# Tuning a minibinder against a meta-cleavage enzyme subunit

The surface this binder covers is mostly helical, mixing methionine, isoleucine and aromatic side chains with some polar and charged ones. It belongs to a subunit of a meta-cleavage enzyme from Pseudomonadota.

Target sequence: MARYEVDRLIQDMSKKEGLIGRVIDTPSDVFEEYGLTPPERTALLEGTPQALASIGVHPILQMHYLMYKNPEMATHVSIKDYSDMLKGGA

Starting binder: SNVSEEEAYAILFEAMAAAVKNGGRGYRKIFDRVARKHGLSPSDKRRIRRGFLSHLPTLRAIVKYRRSQ

Predicted complex (target, then binder):
Amino acid sequence: MARYEVDRLIQDMSKKEGLIGRVIDTPSDVFEEYGLTPPERTALLEGTPQALASIGVHPILQMHYLMYKNPEMATHVSIKDYSDMLKGGA
Amino acid sequence: SNVSEEEAYAILFEAMAAAVKNGGRGYRKIFDRVARKHGLSPSDKRRIRRGFLSHLPTLRAIVKYRRSQ
């Protein structure tokens, strides 16, 4: 599973006015505000299903994020990639 | 249910992407077309439709953002 801060950011993007634009245009400030780690920031900037899965982002949240960042990739989100990350843990 | 959870999410994502591409318009018809394409059983169709409709607020947010571009 992704850390709470990552999940919160992605959920907030659909709720907080202007946050989508900030994540797209000035992401470093947002990532600092949410206290994201370097691997998490790299994955969100890359914006692929595989990168998001690598930090444990749930497929639903991957789809949400990708619809903003990289819409062509949103249909390539796979629950299997996420399930592989969850098999070994709680 | 005949489809796996993975298949159900893939179908839901396909319908979402198609609805976004159409500006959020006609999303029920779009979902029905996608469901028919995949040959969903009535029970799978009801389950996946419920999930799809639960994401309408996100669909609206995406459409709103894309219009502001």
């Amino acid at each position: 599973m992704a850390r709470y801060e990552v999940d919160r950011l992605i959920q907030d993007m659909s709720k907080k006015e202007g946050l989508i634009g900030r994540v797209i245009d000035t992401p470093s400030d947002v990532f600092e505000e949410y206290g994201l780690t370097p691997p998490e920031r790299t994955a969100l900037l890359e914006g692929t299903p595989q990168a998001l899965a690598s930090i444990g982002v749930h497929p639903i949240l991957q789809m949400h994020y990708l619809m903003y960042k990289n819409p062509e990739m949103a249909t390539h989100v796979s629950i299997k990639d996420y399930s592989d990350m969850l098999k070994g843990g709680a | 249910s005949n489809v796996s959870e993975e298949e159900a999410y893939a179908i839901l994502f396909e319908a979402m992407a198609a609805a976004v591409k159409n500006g959020g318009r006609g999303y029920r018809k779009i979902f029905d077309r996608v469901a028919r394409k995949h040959g969903l059983s009535p029970s799978d169709k009801r389950r996946i439709r419920r999930g799809f409709l639960s994401h309408l607020p996100t669909l609206r947010a995406i459409v709103k953002y894309r219009r502001s571009q």

The 69-residue binder meets the target mainly through helices 1 and 3. Each step mutates the best design so far, and residues are the binder's unless marked as the target's. All structures and changes in binding here are computed, not measured.

Step 1. Q: Should R66→L go into the affinity-maturation round? A: No; it is predicted to undermine binding badly. R66, on helix 3, only grazes target M67 and P71, yet the leucine variant has no reliable placement. Such light contacts don't explain the loss.

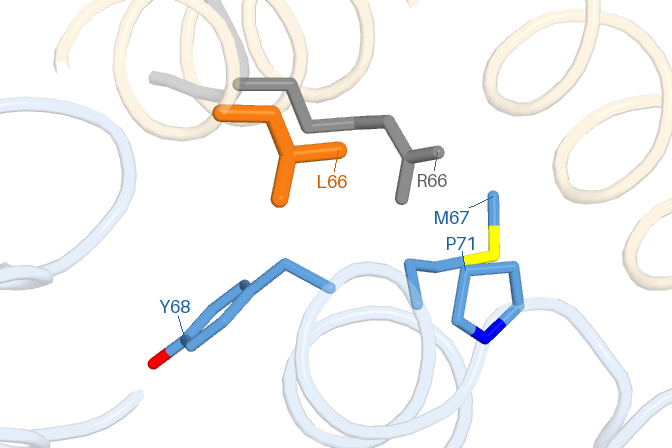
R66→L, with the old side chain in gray, the new one in orange and target M67, Y68 and P71 in blue. These views use one predicted model apiece and draw its polar contacts as dashes; the description keeps to bonds found in a majority of the models.

Step 2. Q: Does the Y65→V variant hold onto the target as well as before? A: No, it is expected to hold less well. Y65, on helix 3, rests against target I20. With valine the binding mode is uncertain, perhaps because the shorter side chain cannot reach.

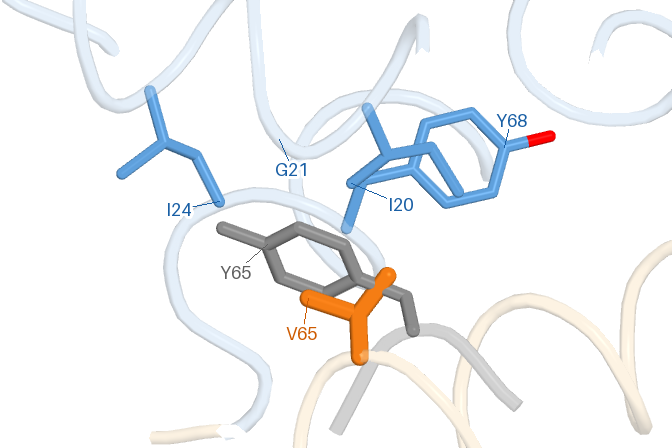
Y65→V beside target I20, G21, I24 and Y68.

Step 3. Q: Imagine a version differing only by Y9→T + I62→V. How would its affinity compare? A: Predicted affinity is higher, and both mutations carry forward. On helix 1, T9 keeps the tyrosine's contact with target I79 but gives up target H58 and I60. On helix 3, V62 still meets target M67 and Y68. Binder M16 also gains target M67. Smaller side chains may let the helices settle better, though neither mutation can be credited alone.

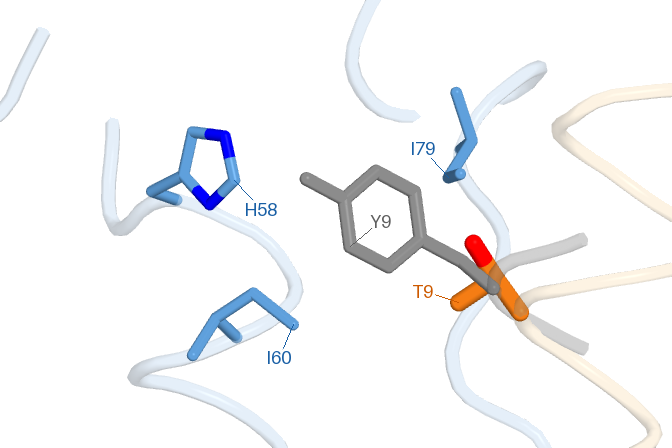
Y9→T beside target H58, I60 and I79.

Step 4. Q: Does E6→K + Y65→F compromise binding? A: Yes, severely, in the prediction. E6, on helix 1, lies against target I79 and K80, and Y65 against target I20 and G21. The variant cannot be placed confidently. A positive charge beside target K80 could be responsible, as could the lost tyrosine hydroxyl.

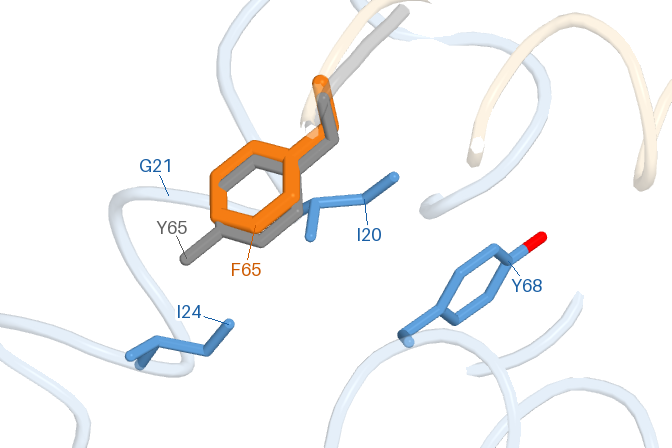
Y65→F beside target I20, G21, I24 and Y68.

Step 5. Q: Should V62→E go into the next round? A: No; modelled binding falls sharply. Valine sits against target M67 and Y68, while glutamate leaves no dependable bound arrangement. Burying a charge on this hydrophobic patch is probably costly.

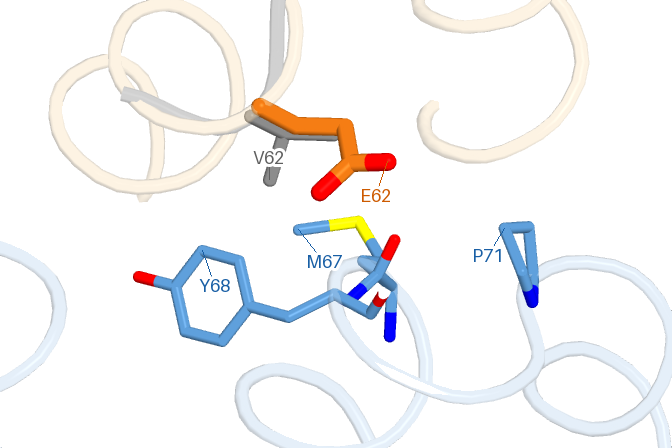
V62→E laid onto the earlier design's pose, with target M67, Y68 and P71.

Step 6. Q: Does the R66→A variant hold on as well as before? A: No, its predicted hold is far weaker. Arginine merely brushes target P71, but alanine, like leucine, leaves the docking uncertain. Arginine's charge or long polar reach may matter.

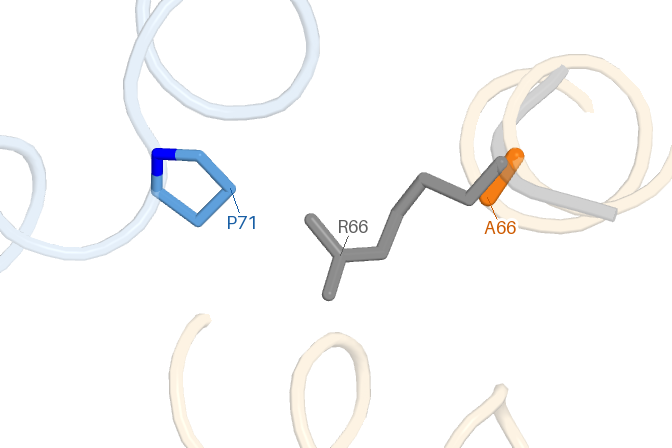
R66→A beside target P71.

Step 7. Q: With H55→Y as the only difference, how would affinity compare? A: Computed affinity is much lower. H55, on helix 3, nestles against target I60, M63 and H64, hydrogen-bonding to the last. The tyrosine variant finds no convincing fit, suggesting its larger ring crowds the site.

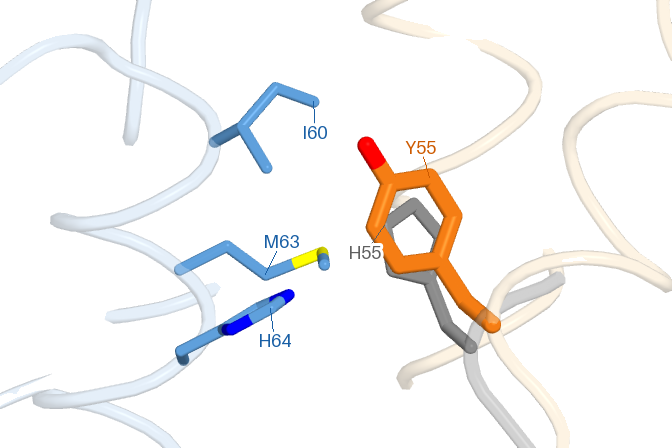
H55→Y beside target I60, M63 and H64.

Step 8. Q: Does F13→S compromise binding? A: Yes, predicted binding weakens. F13, on helix 1, spans target I60, M63 and V77. Serine keeps only target M63, which binder L12 now also touches. That apparently cannot replace the ring's broad hydrophobic surface.

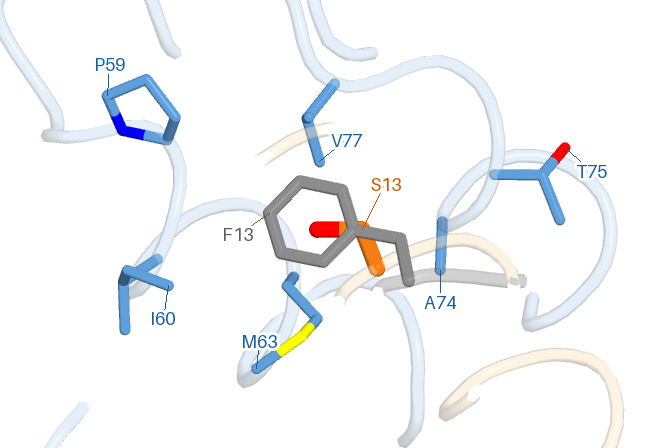
F13→S among target P59, I60, M63 and V77.

Step 9. Q: Should V20→S go into the affinity-maturation round? A: Yes; it is predicted to boost binding greatly, and it carries forward. On helix 1, serine keeps valine's contact with target M67 and adds a hydrogen bond to that residue's backbone, a plausible source of the gain. The binder also shifts, bringing F13 against target I79 and K21 against target P71 and E72.

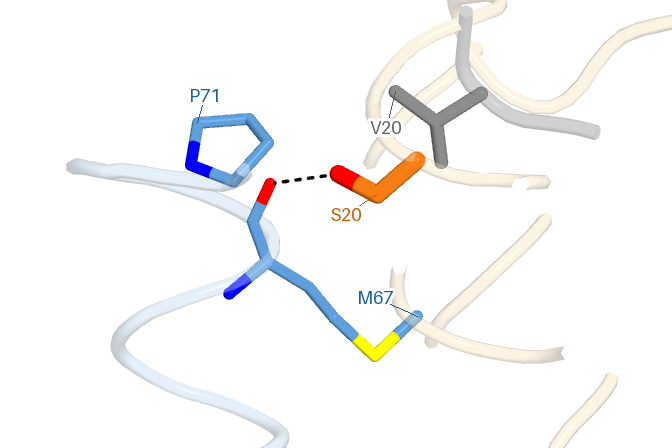
V20→S beside target M67 and P71.

Step 10. Q: Does the F13→M variant keep its grip? A: No, it is expected to hold far less well. Methionine retains target M63, V77 and I79 but loses target P59 and I60. The S20 hydrogen bond and both K21 contacts go too. Since serine also falls short, the ring's shape seems to matter beyond hydrophobicity.

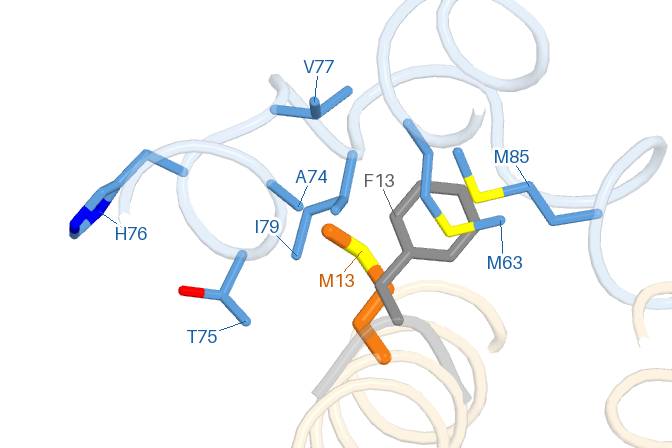
F13→M among target M63, A74, V77 and I79.

Step 11. Q: Suppose only A17→S changes. How would affinity compare? A: Modelled affinity is lower. A17, on helix 1, tucks against target A74 and T75, whereas serine makes no lasting contact. The binder moves: R66 gains target P71, but S20 leaves target M67 and F13 leaves target I79. A hydroxyl may be unwelcome in this snug spot.

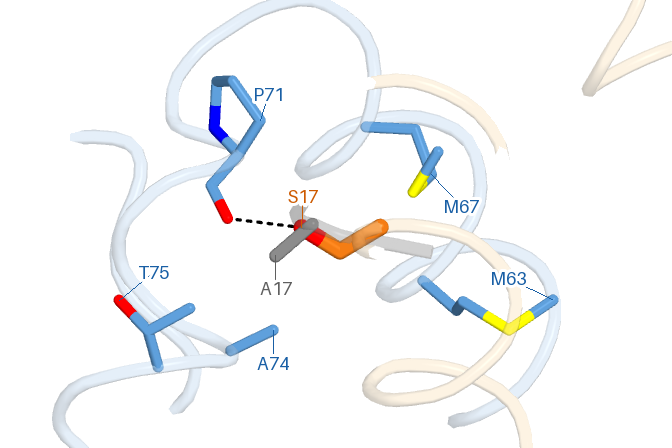
A17→S near target M67, A74 and T75.

Step 12. Q: Does S20→M + A61→V compromise binding? A: Yes, the predicted loss is large. M20 still touches target M67, but its side chain cannot donate serine's hydrogen bond. V61, on helix 3, meets target S14 as alanine does. The binder shifts, and K21 loses target P71 and E72. The missing bond is a suspect, but added bulk at either position could contribute.

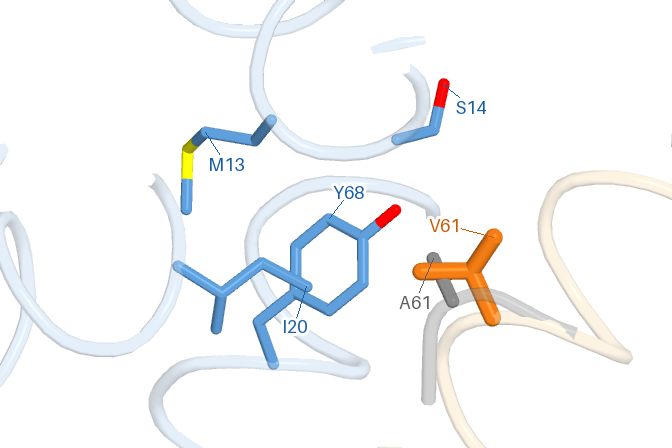
A61→V beside target M13, S14, I20 and Y68.

Step 13. Q: Should H55→S go into the next round? A: Yes; it is expected to boost binding, and it is kept. Serine gives up target I60 but lies against target H64, still hydrogen-bonding to it. As the binder resettles, E6 trades target I79 for target L86 and K87, and T9 trades it for target P59. Given the tyrosine result, this site seems to prefer a compact hydrogen-bonding group.

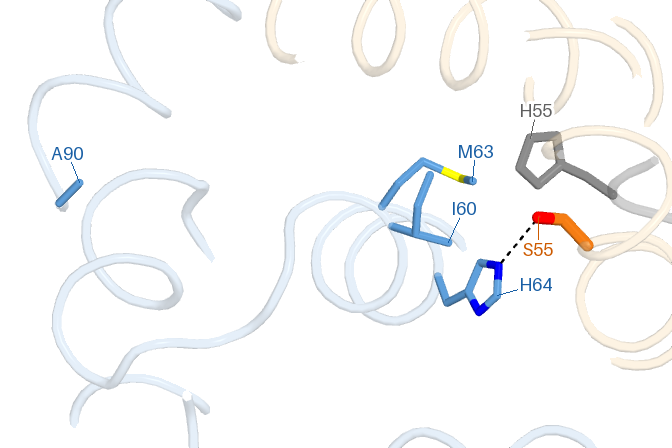
H55→S beside target I60, M63 and H64.

Step 14. Q: Does the P57→A variant hold on as well as before? A: No, its computed hold is weaker. Either residue only skims target S14, yet E6 loses target L86 and K87, and T9 loses target P59. Proline may act indirectly, by shaping helix 3.

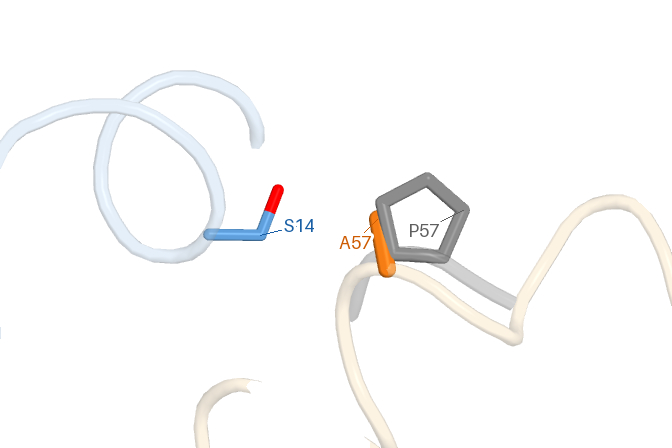
P57→A beside target S14.

Step 15. Q: Imagine changing just T9→Y + M16→Y. How would affinity compare? A: It is predicted to be lower. Y9 swaps target P59 and L86 for target H58, I60 and I79, while Y16, also on helix 1, keeps target M63 and M67. E6 returns to target I79. The larger rings may push helix 1 toward its earlier position, though their effects cannot be separated.

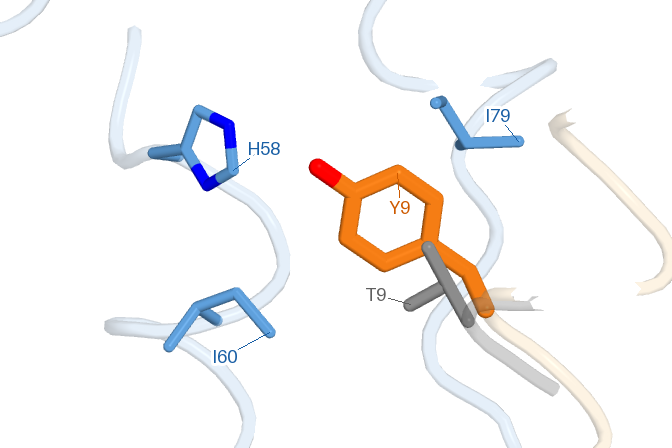
T9→Y, with the old binder laid onto the new pose beside target H58, I60 and I79.

Step 16. Q: Does T58→V compromise binding? A: No, predicted binding is about the same, and T58 stays. On helix 3, similarly shaped valine keeps the contacts with target H64, M67 and Y68 but loses threonine's hydrogen bonds to target H64 and Y68. Fit appears to matter more than those bonds.

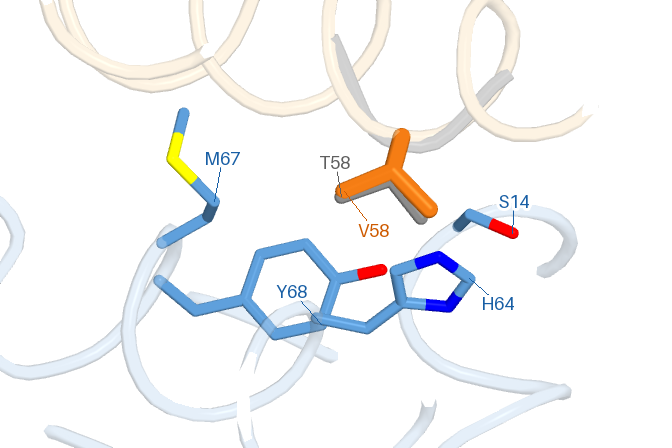
T58→V beside target S14, H64, M67 and Y68.

Step 17. Q: Should R66→L go into the best design so far, as it now stands? A: No; it is again predicted to undermine binding badly. Leucine keeps arginine's contact with target P71 and adds target E72, but the binder shifts and E6 loses target L86 and K87. Extra local contact apparently cannot replace arginine's charge or reach.

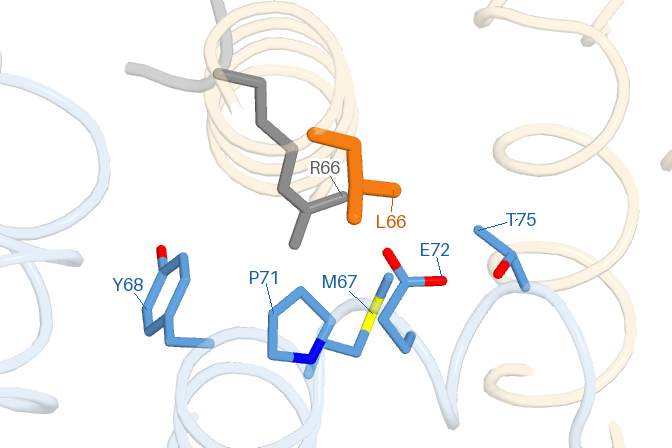
R66→L near target M67, Y68, P71 and E72.

The best design overall carries Y9→T + V20→S + H55→S + I62→V. It is predicted to bind far better than the start, with a confidently modelled interface.

Final binder: SNVSEEEATAILFEAMAAASKNGGRGYRKIFDRVARKHGLSPSDKRRIRRGFLSSLPTLRAVVKYRRSQ

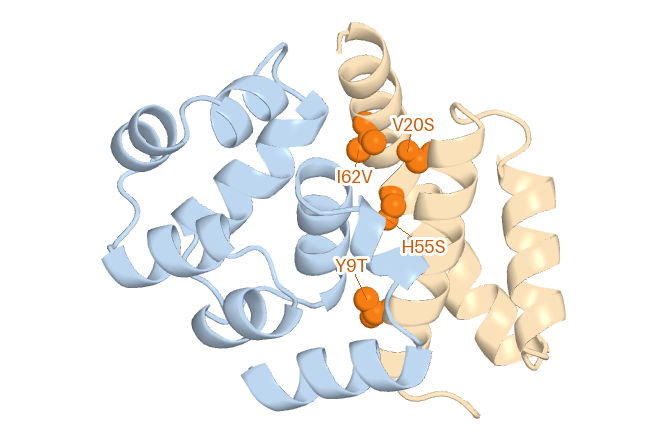
The final complex, with the target in pale blue, the binder in pale orange and side chains that differ from the start as orange spheres.

What does this target want? The predictions favor a hydrophobic center, with aromatic F13 and flexible M16 over target M63 and M67, and V62 against target M67 and Y68. Position 58 accepts threonine or valine. Around that center, Y65 covers target I20, G21 and I24, R66 meets target P71, K64 forms a salt bridge with target E17, and E6 and T9 reach target L86.

They also favor small hydrogen-bonding side chains at positions 55 and 20. S55 bonds to target H64. S20 bonds to the target M67 backbone when introduced, although that contact is not evident in the final complex.

The predictions argue against replacing F13, P57 or R66, shrinking Y65, putting a hydroxyl at position 17, enlarging position 55 or placing a negative charge at position 62.